Side-chain replacements in a minibinder against siroheme synthase

The target was siroheme synthase from Methanomicrobia, possibly a single domain of the enzyme. Its binding site combined the face of a helix with several neighbouring loops.

Target sequence: MKLYGIGVGPGDPELLTLKAYKILKGVDMIIAPRSSEAKRSRALHTVEKVIKERDCIVVEPVFPMTKDRDTLKLYWNKAREEVLAKGNGCGTAAFITLGDPSMYSTFYRFLEVFNDLVEEVEVIPGVTSFSACTSTAQIPLVEGTEIVSIIPDVKAKNAMRVIESSDSLIFLKPKDLDIIEDMLGNEKAILCVKVGFEDQELISGKVSEIEEPTHYLSTLIVKKGMGTEPQDYLNFGTKSLEVKRRIL

Starting sequence of the 70-residue minibinder: SNLDEGLSDETKAKFEEREALERQLDRLWEKHPEMEDDEAMNKKWMEFLNEDLTISEKIAVLQEMIALFQ

All structures and binding effects described here were computed, and would need experiments to confirm them.

The target helix presented L74 and Y75 among polar residues such as D70, K73, N77 and K78, while the loops supplied S35 to R40, P64 to D68 and P213 to Y216. In the starting model, the binder's N-terminal loop and first helix lay against the target helix and extended to E37 and A38. Binder W45, in the third helix, sat between two target loops, and binder E51 and D52 met the loop around K67. Each round was compared with the reference, meaning the best design up to that point.

Round 1 replaced L with K at position 53, in the loop before the binder's fourth helix, and was predicted to be a wash. Both side chains only grazed target T66. With so little contact, there was probably little to lose by trading a hydrophobic group for a charged one. The starting design remained the reference.

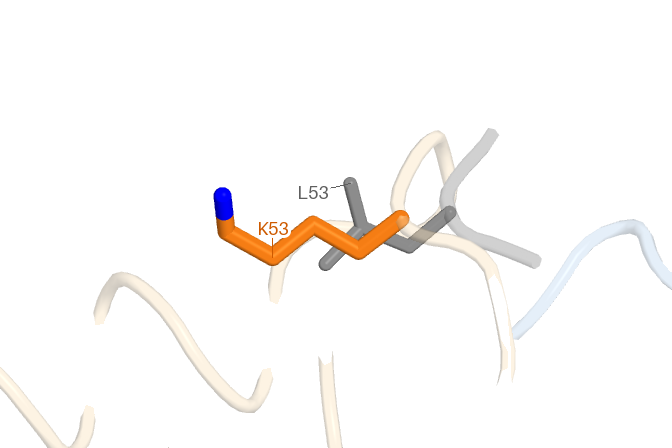
L to K at position 53, with the old side chain in gray and the new in orange; target residues are blue in close-ups, but none was near enough to draw here. Only one of the repeated predictions is pictured each time, with dashes for its possible hydrogen bonds; the text counts only contacts that most of the models share.

After L to F at position 3 in round 2, the binder was expected to hold the target about as tightly as the reference did. In the N-terminal loop, the leucine had rested against target K78, whereas the larger ring only skimmed L74. Binder N42 also lost its contact with target H215. The added bulk found no snug fit, and the replacement was not kept.

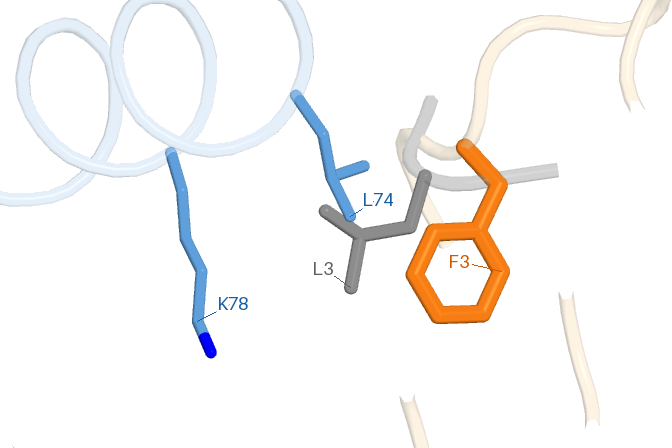
L to F at position 3, with target L74 and K78.

Round 3 tried L to Y at position 3, and the predicted outcome was no real change in affinity. Tyrosine likewise left target K78 and made only glancing contact with L74 and N77, while binder E19 settled against target Y75. Since both aromatic residues gave up K78 without evident cost, that leucine contact seemed to contribute little. L3 stayed.

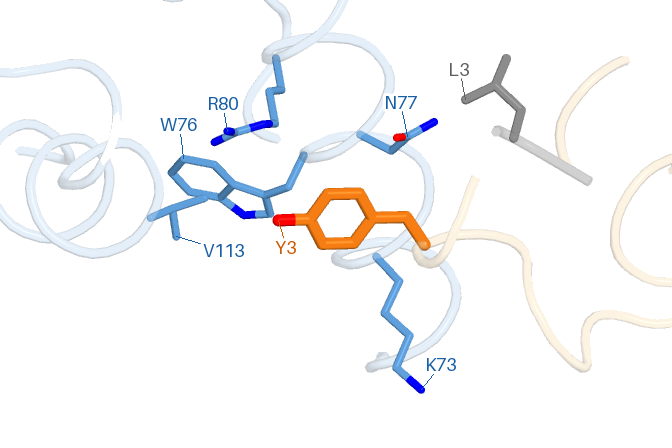
L to Y at position 3, with the old binder laid onto the new pose and target K73, W76, N77, R80 and V113.

After M to L at position 46 in round 4, the binder showed parity with the reference in computed affinity. This third-helix methionine had lain against target Y216. Leucine held that contact and added T214, but binder N42 parted from target H215. Either hydrophobic side chain appeared able to cover the tyrosine, and the reference was unchanged.

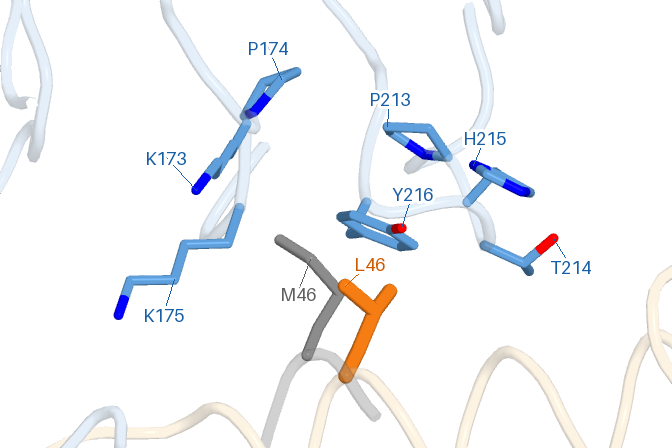
M to L at position 46, with nearby target residues including T214, H215 and Y216.

Upon E to L at position 19 in round 5, the complex was predicted to form more readily. The glutamate, in the first helix, had made a salt bridge with target K78 but also sat near the negative charge of target E37. Leucine instead packed against Y75 and K78. Around it, binder F15 moved from target D70 and T71 to Y75, binder L7 gained L74, binder T11 gained D70, and the charge of binder E22 no longer lay close to E37.

An aromatic ring and the hydrocarbon stem of a lysine both suit a nonpolar partner, so better packing and less repulsion plausibly outweighed the lost salt bridge. The design with L19 became the reference.

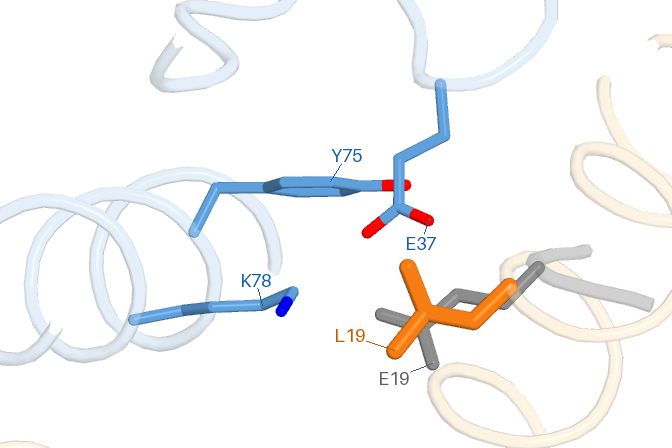
E to L at position 19, with target E37, Y75 and K78.

Round 6, D to N at position 4, was likely a wash for predicted binding. The aspartate, in the N-terminal loop, had only brushed target L74, and asparagine was just as marginal against K73. Removing the charge while keeping a polar group of similar size created no firm contact, and the replacement was set aside.

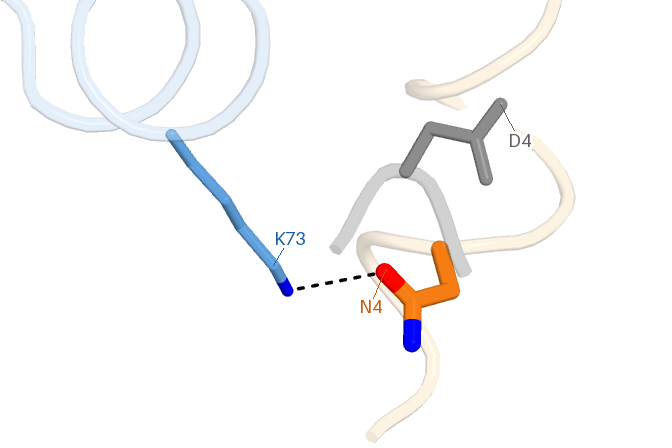
D to N at position 4, with the old binder laid onto the new pose and target K73.

After R to M at position 23 in round 7, the modelled binder held on about as tightly as the reference. This first-helix arginine had lain against target E37 and formed a salt bridge with it, but was also near the positive K78. Methionine scarcely reached E37, and binder E22 gained a hydrogen bond to target S36. Losing an attraction and a repulsion together may have left the balance unchanged. R23 was retained.

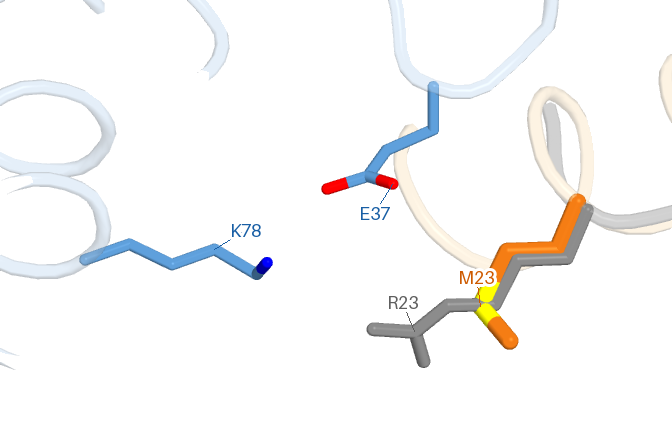
R to M at position 23, with target E37 and K78.

Round 8 combined L to N at position 7 with L to A at position 25, and the predicted outcome was a loss of affinity. In the N-terminal loop, L7 had covered target D70 and L74, while asparagine kept only L74. In the first helix, L25 had rested on target A38, which alanine could hardly reach. Binder T11 also came away from D70, although binder E22 gained the hydrogen bond to S36.

Both replacements removed nonpolar surface from the interface, a plausible cause of the loss, but their shares could not be separated. Neither was carried forward.

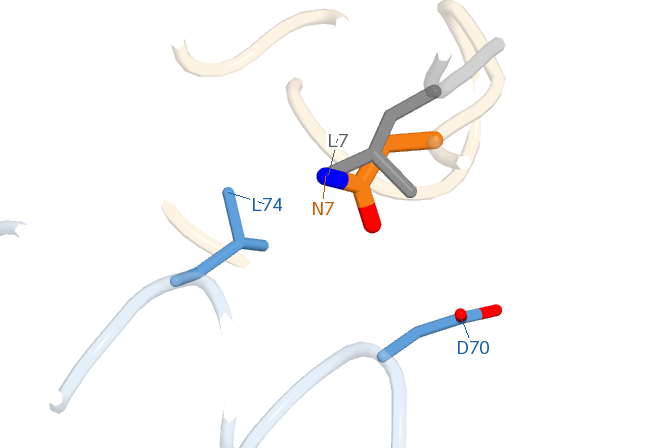
L to N at position 7, with target D70 and L74.

After E to Y at position 22 and W to D at position 45 in round 9, the binder showed a large loss in computed affinity relative to the reference. E22, in the first helix, had lain against target E37 and made hydrogen bonds to its backbone and to Y75. W45 had spanned target S36, A38, K39 and Y216. The variant could not be placed reliably on the target, so its new contacts were unknown.

A small, charged aspartate would be a poor substitute for a broad ring bridging two loops, and tyrosine might not fit where glutamate had made its hydrogen bonds. Either or both could have been responsible, and the pair was discarded.

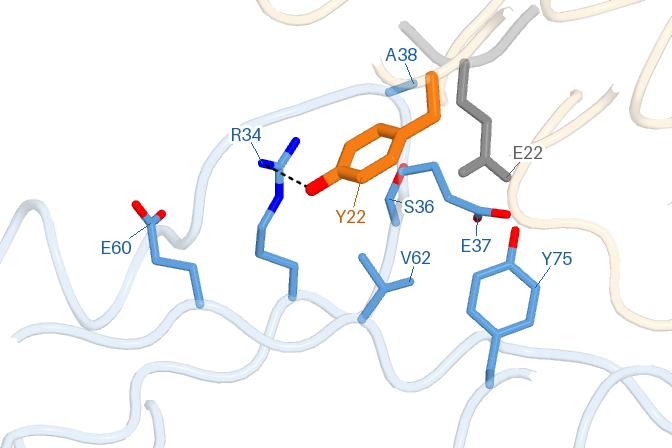
E to Y at position 22, with nearby target residues including S36, E37, A38 and Y75.

Upon D to A at position 4 in round 10, the complex was expected to form more readily. Where aspartate had only skirted target L74, alanine tucked against both L74 and N77, and the backbone of neighbouring binder L3 gained a hydrogen bond to N77. Binder E22 again bonded to target S36, though that had also happened in rounds with no gain.

Because asparagine had not helped here, removing the charge was probably not enough. A small nonpolar side chain may have let the loop settle closer to the target helix. A4 joined L19 in the reference.

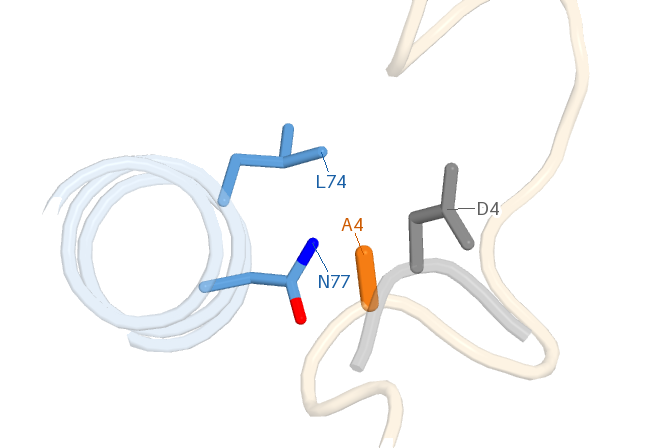
D to A at position 4, with target L74 and N77.

Round 11 paired L to V at position 7 with D to G at position 26, and was predicted to be an improvement. Valine kept the leucine's contacts with target D70 and L74 and added K73. In the first helix, D26 had pressed against target A38, which glycine only just approached. Binder A4 lost its contact with L74, and binder T11 lost D70.

The branched valine may have fitted the target helix better, or removing a carboxylate beside nonpolar A38 may have offset glycine's usual cost in a helix. The contacts did not settle the question, and neither replacement was tried alone. Both entered the reference.

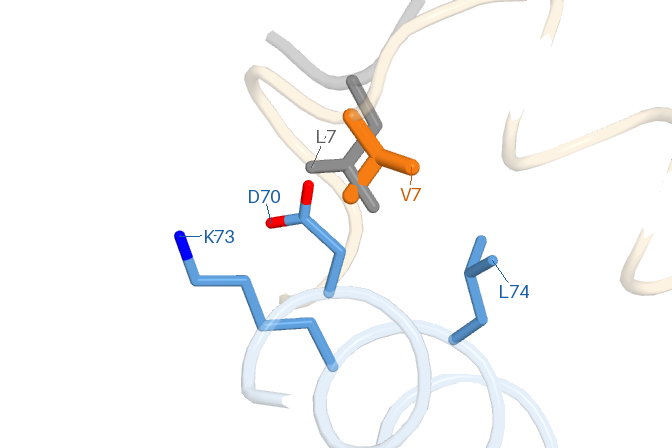
L to V at position 7, with target D70, K73 and L74.

After L to R at position 49 in round 12, the binder was predicted to grip the target about as firmly as the reference did. In the third helix, arginine preserved the leucine's packing against target Y216 and added a hydrogen bond to S35, but brought its charge near K173. Binder E22 gained contact with target E37, while binder W45 lost A38. The gains and penalties appeared to cancel, and L49 stayed.

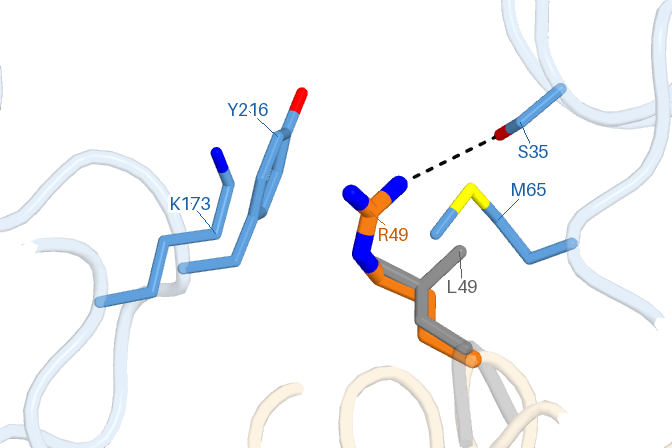
L to R at position 49, with target S35, M65, K173 and Y216.

For R to N at position 23 in round 13, the computed outcome was essentially unchanged affinity. The shorter, neutral asparagine gave up the salt bridge and nearly all contact with target E37, but also ended the repulsion from K78. Binder E22 came to rest against E37, and binder W45 lost target A38. As with methionine, the result suggested that the arginine brought little net benefit. The reference stood.

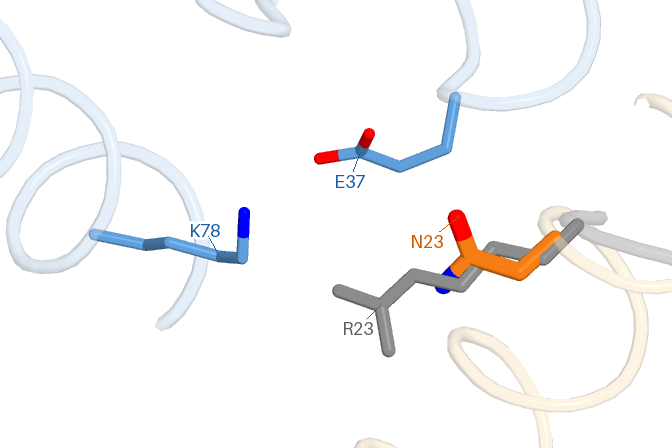
R to N at position 23, with target E37 and K78.

After L to F at position 3 in round 14, now in the updated reference, the binder showed parity in predicted affinity. By this stage L3 lay against target W76, N77 and R80. Phenylalanine kept those contacts and the backbone hydrogen bond to N77, and also reached K73 and V113. Binder K12 gained target L74, while binder A4 lost N77. The wider footprint brought no evident advantage, and leucine was kept.

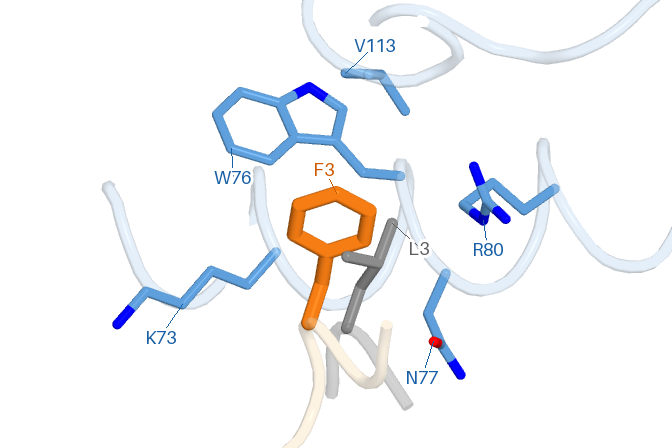
L to F at position 3, with target K73, W76, N77, R80 and V113.

Upon R to Q at position 18 in round 15, the modelled complex formed about as readily as before. This first-helix arginine had both leaned on target Y75 and made a hydrogen bond to it. Glutamine kept only the hydrogen bond, and binder K12 gained contact with target L74. A neutral polar partner for Y75 seemed sufficient, but with no gain the reference kept R18.

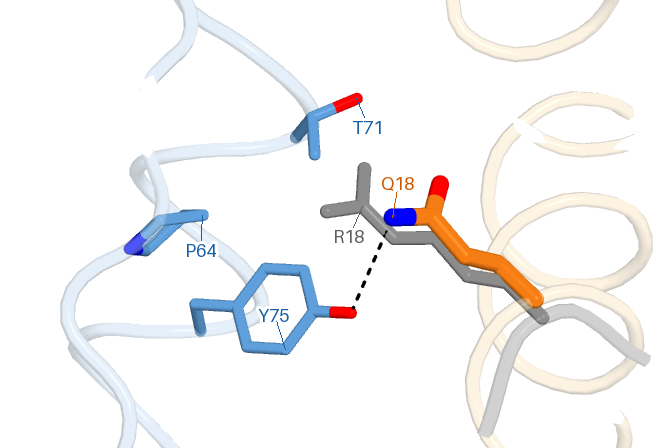
R to Q at position 18, with target P64, T71 and Y75.

Round 16 combined L to F at position 3 with R to F at position 18, and was predicted to be a setback. F3 kept target W76, N77 and the backbone hydrogen bond, added K73 and V113, and lost R80. F18 lay against target Y75 but could not make a hydrogen bond to it. Binder T11 and E22 gained contacts with target D70 and E37, respectively.

F3 alone had been neutral in this reference, which pointed to position 18, although an effect of the combination could not be excluded. Since glutamine had kept the bond to Y75 and was tolerated, losing that bond was a reasonable explanation. Neither replacement was kept.

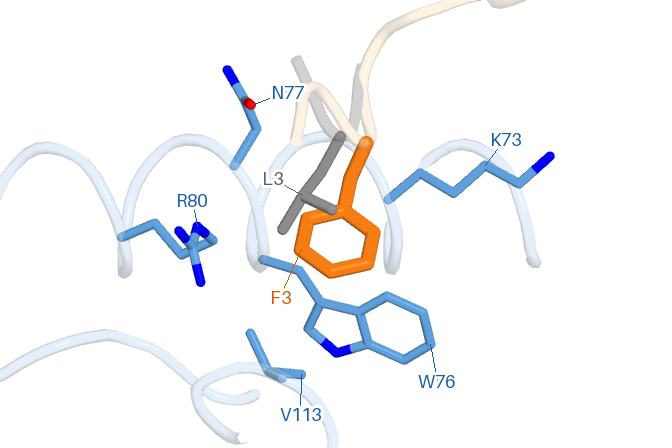
L to F at position 3, made alongside R to F at position 18, with target K73, W76, N77, R80 and V113.

The best design overall was the reference from round 11, carrying D to A at position 4, L to V at position 7, E to L at position 19 and D to G at position 26. Its predicted binding was far better than that of the starting design, and its interface was modelled with confidence.

Final sequence: SNLAEGVSDETKAKFEERLALERQLGRLWEKHPEMEDDEAMNKKWMEFLNEDLTISEKIAVLQEMIALFQ

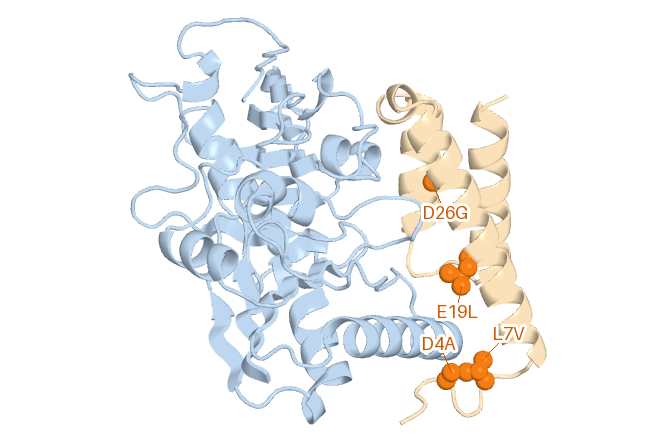
The whole final complex, with the target in pale blue, the binder in pale orange and the side chains that differ from the start as orange spheres.

Along the target helix, the predictions favored nonpolar binder side chains of modest size: leucine at position 19 against Y75 and K78, alanine at position 4 beside N77, and valine at position 7 against D70, K73 and L74, this last supported only together with glycine at position 26. Binder F15 covered L74 and Y75, and leucine sufficed at position 3, where aromatic rings added nothing. Target Y75 also appeared to want a hydrogen-bonding partner at position 18, either arginine or glutamine.

Across the target loops, the favored design kept binder E22 bonded to S36 and the E37 backbone as well as Y75, the broad ring of W45 between the S36 loop and Y216, binder L25 and W29 over A38, and a hydrophobic residue at position 46. Binder E51, D52 and K58 held target M65 to K67, but were never varied. Positions 23, 49 and 53 tolerated the changes of charge that were tried. The predictions argued against an acid at position 19 near target E37, and against the paired replacements that thinned the packing at positions 7 and 25, put phenylalanine at both 3 and 18, or, most of all, exchanged E22 and W45 for tyrosine and aspartate.